Engineer: The target is an RES domain-containing protein from an Actinomycetes bacterium.

Target sequence: MITVEIGGTYSRVADPDWDDPLDTDFSVATGGRWNAPGTFPVLYLNETLGAARANVFMRLAEQRRLGITLDMLDPLGLPVLVDVIVSPGTAVDLTSDDGLAAVGLLISYPLDTAGERVDHARCRPVGVAAHEAQHQGIRARCAAPGAARIDIELAWFRDKGGSAELTGKPRSFRDWF

Starting minibinder: MKEKLEEAIEMVKEYARENGKEEDEAFKNLLELLEEAKEMSPEDVKEELYEAIDETKNVEVEHLLLQIYFNLFFN

Here is the predicted structure of the unmutated complex.
Amino acid sequence: MITVEIGGTYSRVADPDWDDPLDTDFSVATGGRWNAPGTFPVLYLNETLGAARANVFMRLAEQRRLGITLDMLDPLGLPVLVDVIVSPGTAVDLTSDDGLAAVGLLISYPLDTAGERVDHARCRPVGVAAHEAQHQGIRARCAAPGAARIDIELAWFRDKGGSAELTGKPRSFRDWF
Amino acid sequence: MKEKLEEAIEMVKEYARENGKEEDEAFKNLLELLEEAKEMSPEDVKEELYEAIDETKNVEVEHLLLQIYFNLFFN
């Protein structure tokens, strides 16, 4: 695995009503792109604003499938953006062609050979390997539909000894989006 | 509104180029809708985008439409 240094300020899309935006209980229970359900705690962070925007749309699309229409949305209930300071550490690099090839992902990631978004089942073994190698996380091209090629996310492994702390005030949807 | 729609069109074109979707029918239809929207009232644009979001079966187009919708009507 090829690695990069991480640390400094990242962002997280959060519900304005959450008590702890940095809680990982949900990501452990449901899993994400890099962790299977019930395995290890991942805090999913955004390095770029475009990655944060793309993650809002995954949330909204899920709400629509549950019957929540756009005209039902309360502007005060729309997601906030919180800034998170992450301690220095190493992450697996999945933003470069060499980094992707080193873990057996296509250099077209997040797209497969058919031009479709690579699913979680293909990514989770890479997440397990990175976690077993004791890295602090995975720094990857954002795979959310709608993200640009320059959009970057950090899947941060909470149980690898680093720290993540909220900084500043949450920014309302109107101010950050 | 017209300027924001032009920005949206350029964003969709760049997205399609980067992701190999330039010949994708759903992306072509999205671009046609956005071009037509430049000559609509804001209320008509809102209704047309809302209907497109509700009807599309293409996940990429759905997310782009949502991004455009929120940028136009929640900012």

Analyst: Every structure and binding effect here is a computer prediction, not a measurement.

Engineer: The first trial is p.His63Leu, in the binder's fourth helix. What happens?

Analyst: The starting design has no reliable placement on the target, so His63 has no known partners. With leucine, predicted binding is reduced. The mutant cannot be placed reliably either, leaving no contacts to explain why.

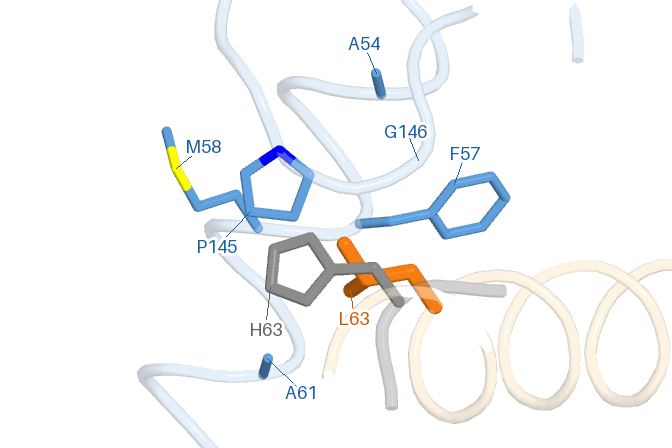
Binder mutation p.His63Leu, with the old side chain gray, the new one orange and target residues, including Ala54, Phe57 and Gly146, blue. Here and below, any dashes link polar atoms that lie close in one sampled model; some don't hold up in repeat predictions, and the text doesn't count them.

Engineer: What about p.Glu60Asn, in the same helix?

Analyst: Glu60 likewise has no assignable contacts. The mutant is a poorer predicted binder than the start. A neutral amide replaces a negative charge, but the binder's position stays uncertain, and so does the cause.

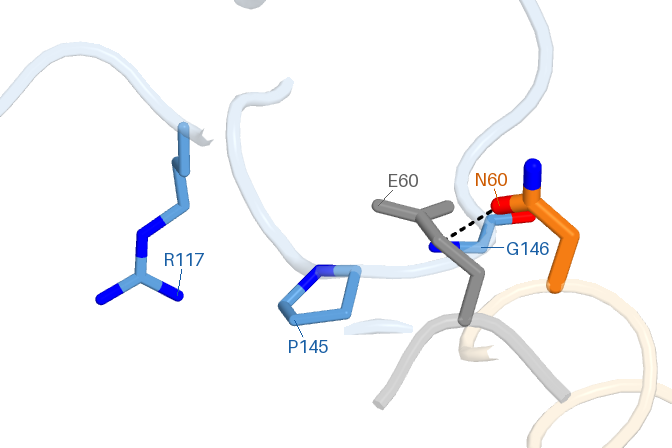
Binder mutation p.Glu60Asn with target Arg117, Pro145 and Gly146.

Engineer: And p.Glu62Trp, two residues along?

Analyst: What Glu62 touches in the starting design is unknown. The modelled interaction gets weaker. Adding a large aromatic ring here does not settle the binder onto a site.

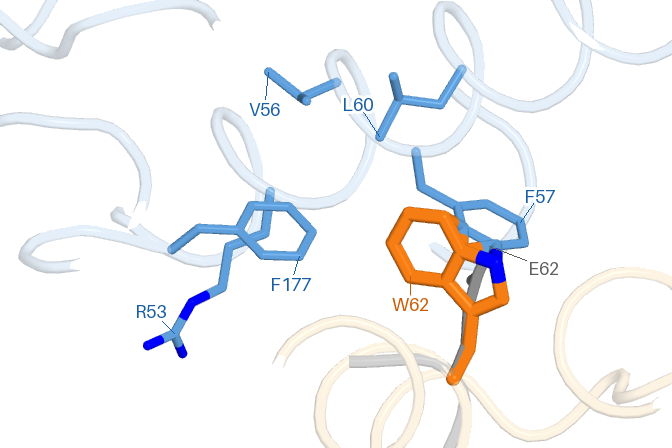
Binder mutation p.Glu62Trp, with the old binder overlaid on the new pose, beside target Arg53, Phe57 and Phe177.

Engineer: How does p.Glu62Asn fare together with p.Phe74Thr, in the binder's terminal loop?

Analyst: Neither original residue has dependable contacts. Predicted binding is reduced, and the start remains the incumbent. With the placement still unresolved, neither mutation can be singled out.

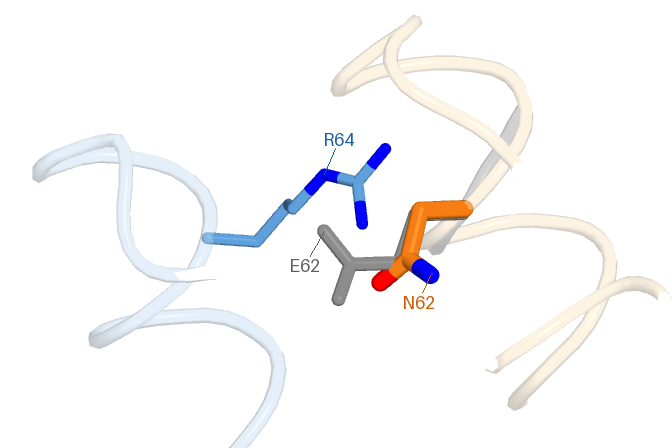
Binder mutation p.Glu62Asn, with the old binder overlaid on the new pose, beside target Arg64.

Engineer: What does p.Gln67Arg do in the fourth helix?

Analyst: Gln67 has no identifiable partners. The modelled interaction gets stronger, and this becomes the incumbent. The binder now has a defined position, with Arg67 lying against target Arg53 and Phe177 and hydrogen bonding to the Phe177 backbone. Arginine's reach and hydrogen bond donors probably outweigh the cost of bringing two positive charges together.

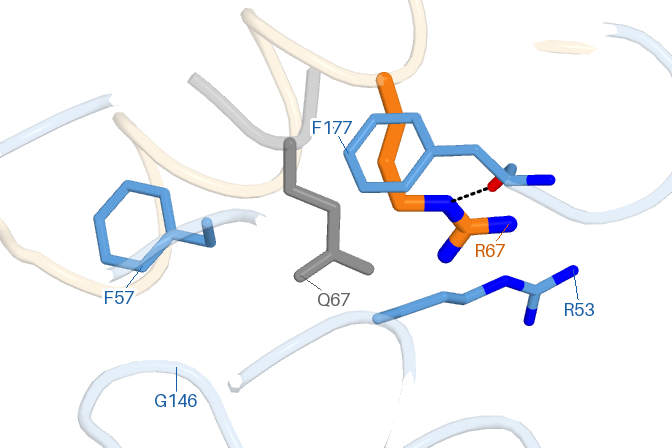
Binder mutation p.Gln67Arg with target Arg53, Phe57, Gly146 and Phe177.

Engineer: On that background, what comes of p.His63Phe with p.Phe74Leu?

Analyst: His63 rests against target Arg53, Phe57 and Gly146, and Phe74 against target Leu73 and Pro75. The double mutant is a better predicted binder, and both mutations are kept. Phe63 retains the histidine's partners and adds target Ala54. Leu74 meets target Pro75, Leu78, Phe173 and Arg174, with a backbone hydrogen bond to Arg174, while binder Asn75 loses contact with that arginine. Both side chains plausibly fit their largely nonpolar surroundings better, but their contributions cannot be separated.

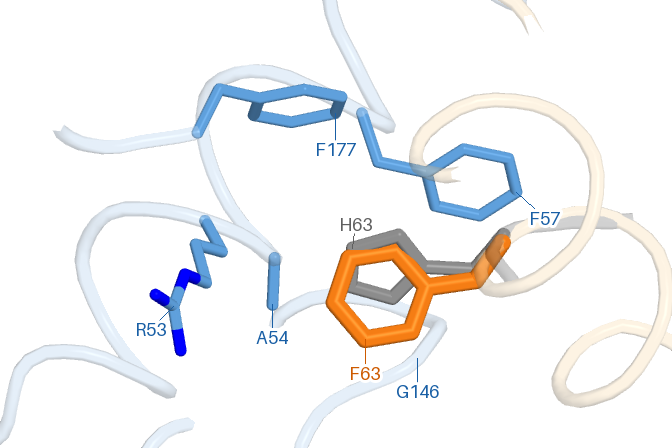
Binder mutation p.His63Phe with target Arg53, Ala54, Phe57 and Gly146.

Engineer: What is the effect of p.Glu62Lys?

Analyst: In the incumbent, Glu62 touches target Phe57 and forms a salt bridge with target Arg64. Predicted binding is sharply reduced, and the binder no longer has a reliable placement. Reversing the charge probably turns attraction to Arg64 into repulsion.

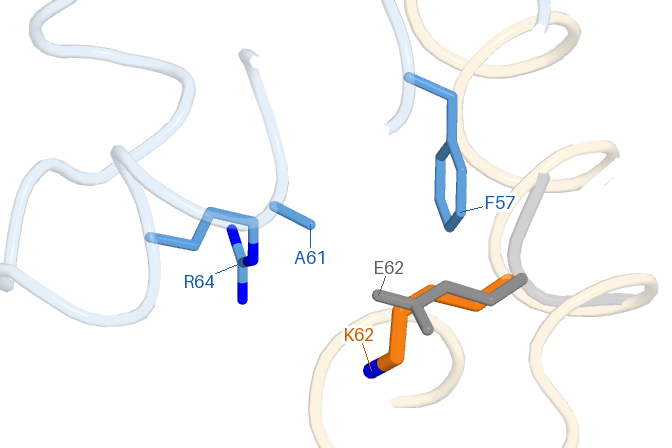
Binder mutation p.Glu62Lys with target Phe57, Ala61 and Arg64.

Engineer: And p.Arg67Lys?

Analyst: Arg67 contacts target Arg53 and Phe177 and hydrogen bonds to the latter's backbone. The lysine version is a far poorer predicted binder, with no settled position. Positive charge alone is evidently insufficient. Arginine's flat guanidinium group likely offers packing and hydrogen bond geometry that lysine's amine cannot match.

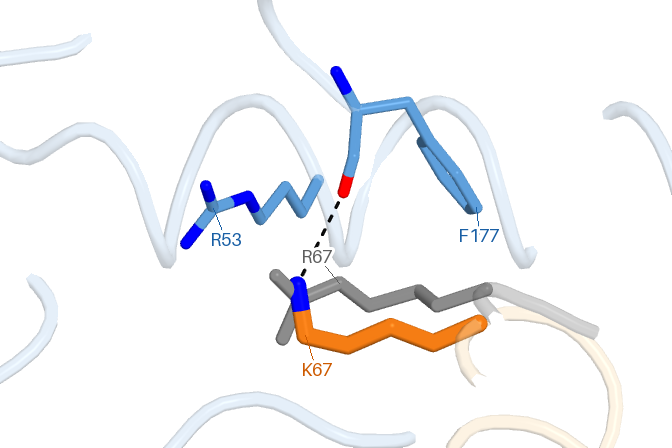
Binder mutation p.Arg67Lys with target Arg53 and Phe177.

Engineer: How about p.Val59Met with p.Arg67Val, both in the fourth helix?

Analyst: Val59 sits against target Phe57 and Pro145, while Arg67 engages target Arg53 and Phe177. The modelled interaction gets much weaker, and the placement becomes uncertain. Losing the arginine could be enough, given the lysine result, so the methionine's own effect is unknown.

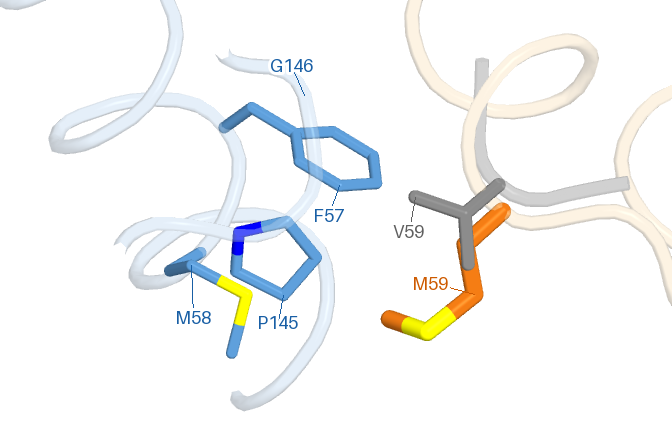
Binder mutation p.Val59Met with target Phe57, Met58, Pro145 and Gly146.

Engineer: Over in the first helix, what does p.Lys4Arg do?

Analyst: Lys4 lies near target Arg174, another positive residue. Predicted binding is essentially unchanged, and the incumbent stays. Arg4 leaves the same charge beside the same neighbour, which may be why little changes.

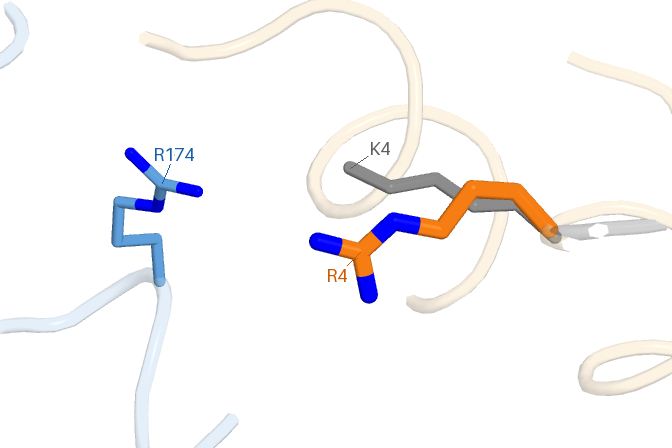
Binder mutation p.Lys4Arg with target Arg174.

Engineer: What happens with p.Leu74Glu, in the terminal loop?

Analyst: Leu74 nestles among target Pro75, Leu78, Phe173 and Arg174, with its backbone hydrogen bond to Arg174. Glutamate makes a poorer predicted binder. It only grazes Arg174, forms no salt bridge despite the opposite charge, and loses the other contacts. This patch appears to prefer a nonpolar side chain.

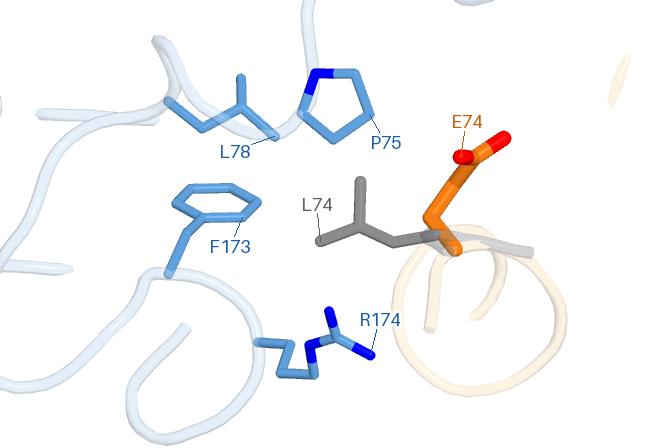
Binder mutation p.Leu74Glu with target Pro75, Leu78, Phe173 and Arg174.

Engineer: And p.Leu66Phe, in the fourth helix?

Analyst: Leu66 touches target Phe57 and Leu70. Predicted binding is greatly improved, making this the incumbent. Phe66 keeps both partners and also reaches target Leu60, Ala61 and Phe177, so the ring probably fills a hydrophobic hollow that leucine only partly occupies. Binder Ile53 now contacts target Arg64, while binder Glu62 loses its salt bridge to it. That bridge thus seems dispensable here.

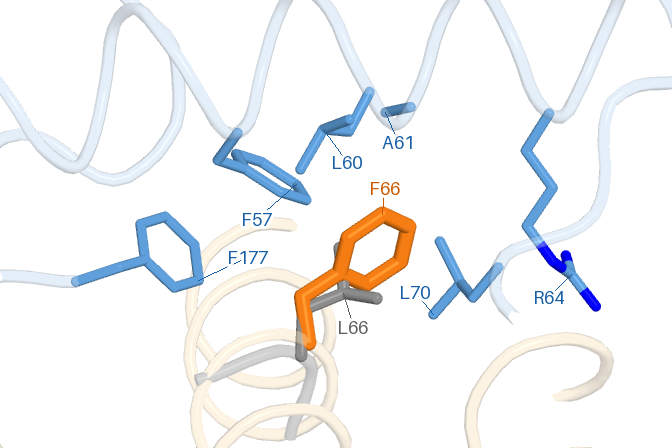
Binder mutation p.Leu66Phe with target Phe57, Leu60, Ala61, Leu70 and Phe177.

Engineer: How does p.Lys4Leu compare with that design?

Analyst: Lys4 is still close to the like charge of target Arg174. The modelled interaction stays about as strong, and the mutation is not kept. Leu4 makes no consistent target contact, which suggests that any repulsion from the lysine costs little.

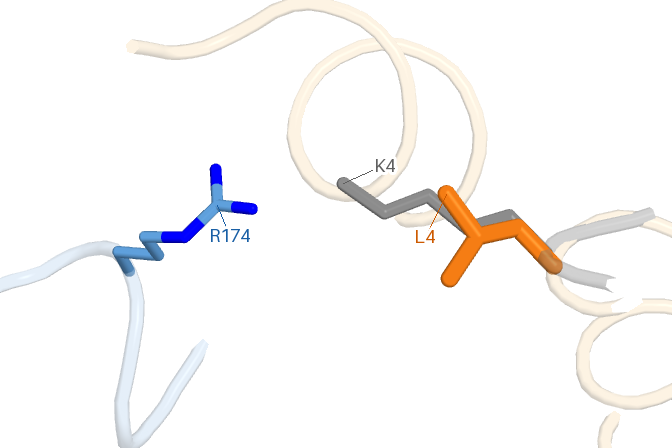
Binder mutation p.Lys4Leu with target Arg174.

Engineer: What about p.Glu60Met?

Analyst: Binder Glu60 has no persistent partner on the target. Predicted binding is about the same, so the incumbent stands. Met60 just brushes target Ala147, and binder Phe66 loses its contact with target Phe177. Position 60 seems too peripheral for methionine to bury much surface.

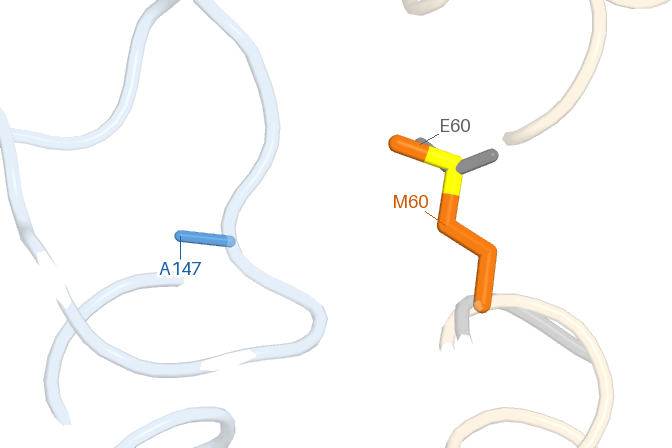
Binder mutation p.Glu60Met with target Ala147.

Engineer: Further along the fourth helix, what does p.Tyr69Asp do?

Analyst: Tyr69 leans on target Leu70. The modelled interaction gets weaker. Asp69 hardly reaches that leucine, and binder Tyr50 loses it too. Elsewhere on the binder, Phe66 trades target Phe177 for Arg64, Phe70 gains target Arg174 as Lys4 leaves it, and Leu74 gains target Leu70. A short, charged side chain is probably a poor cover for Leu70, and the rearranged contacts apparently do not compensate.

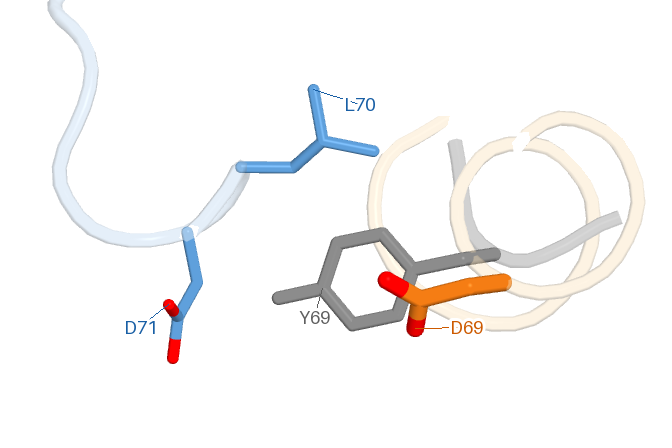
Binder mutation p.Tyr69Asp with target Leu70 and Asp71.

Engineer: And p.Tyr50Trp, in the third helix?

Analyst: Tyr50 also rests on target Leu70. The mutant is a poorer predicted binder. Trp50 lies against target Asp71 instead, so the bulkier ring seems to exchange a well-matched hydrophobic contact for a less suitable charged neighbour.

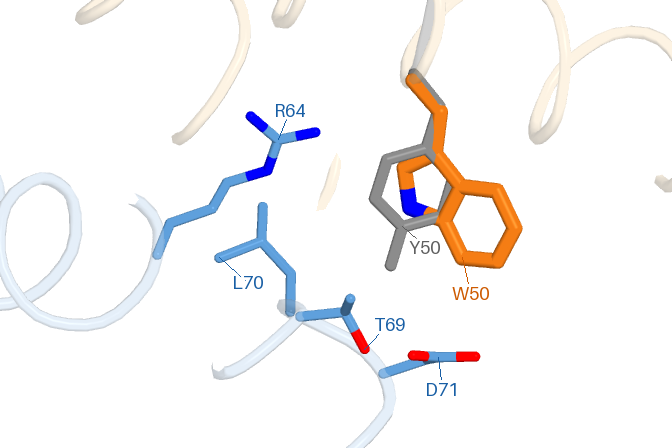
Binder mutation p.Tyr50Trp with target Arg64, Thr69, Leu70 and Asp71.

Engineer: What comes of p.Phe66Leu with p.Leu74Ile?

Analyst: Phe66 contacts target Phe57, Leu60, Ala61, Leu70 and Phe177, and Leu74 contacts target Pro75, Leu78, Phe173 and Arg174. Predicted binding is greatly reduced. Leu66 keeps only Phe57 and Leu70, and Ile74 merely skims Leu78. At target Arg64, binder Glu62 regains its salt bridge and binder Ile53 swaps packing for a backbone hydrogen bond. At target Arg174, binder Asn75 returns and Lys4 moves away. Undoing the earlier gain at position 66 likely explains much of the loss. Isoleucine's branching near the backbone may add to it, but this trial does not isolate that.

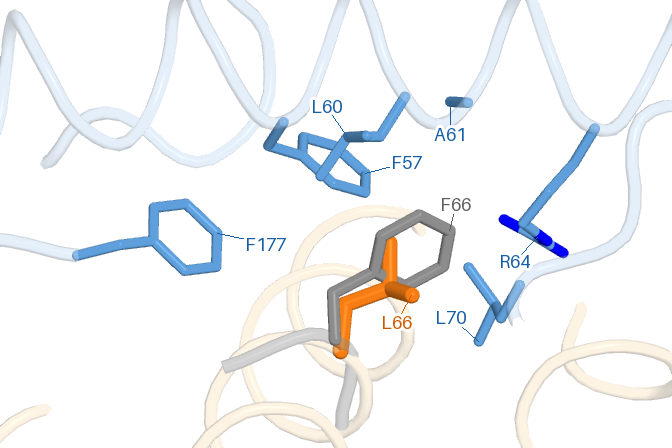
Binder mutation p.Phe66Leu with target Phe57, Leu60, Ala61, Leu70 and Phe177.

Engineer: Which design is best overall?

Analyst: The one carrying p.His63Phe, p.Leu66Phe, p.Gln67Arg and p.Phe74Leu. It is a far better predicted binder than the start, and its interface is modelled with confidence.

Final sequence: MKEKLEEAIEMVKEYARENGKEEDEAFKNLLELLEEAKEMSPEDVKEELYEAIDETKNVEVEFLLFRIYFNLFLN

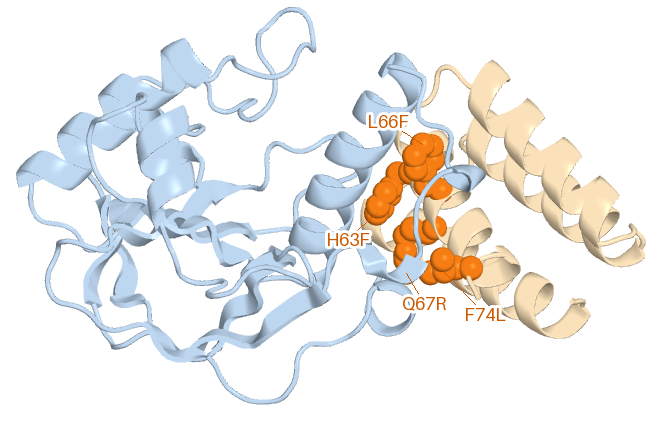
The whole final complex, with the target pale blue, the binder pale orange and side chains that differ from the start as orange spheres.

Engineer: So what does this target want from a binder?

Analyst: The predictions favor an aromatic face on the binder's fourth helix, set against the hydrophobic surface around target Phe57, Leu60, Leu70 and Phe177. Phenylalanine at 66 has the clearest support. It is flanked by Phe63, which arrives as part of a pair, and Phe70, which is never varied but touches target Leu60, Leu70, Leu73, Phe173 and Phe177. Position 67 favors arginine specifically, reaching the backbone of target Phe177.

Around that core, the predictions favor leucine at 74 for the patch at target Pro75, Leu78 and Phe173, and tyrosines at 50 and 69 over target Leu70. Binder Val59 also meets target Phe57 and Pro145, and binder Asp54 forms a salt bridge with target Arg64, though neither is tested alone. Positions 4 and 60 offer no gain with the residues tried.

The changes to avoid, by these predictions, are lysine at 62 near target Arg64, replacing Arg67 even with lysine, shrinking Phe66, enlarging Tyr50 to tryptophan, and putting acidic side chains at 69 or 74, where the target presents nonpolar surface.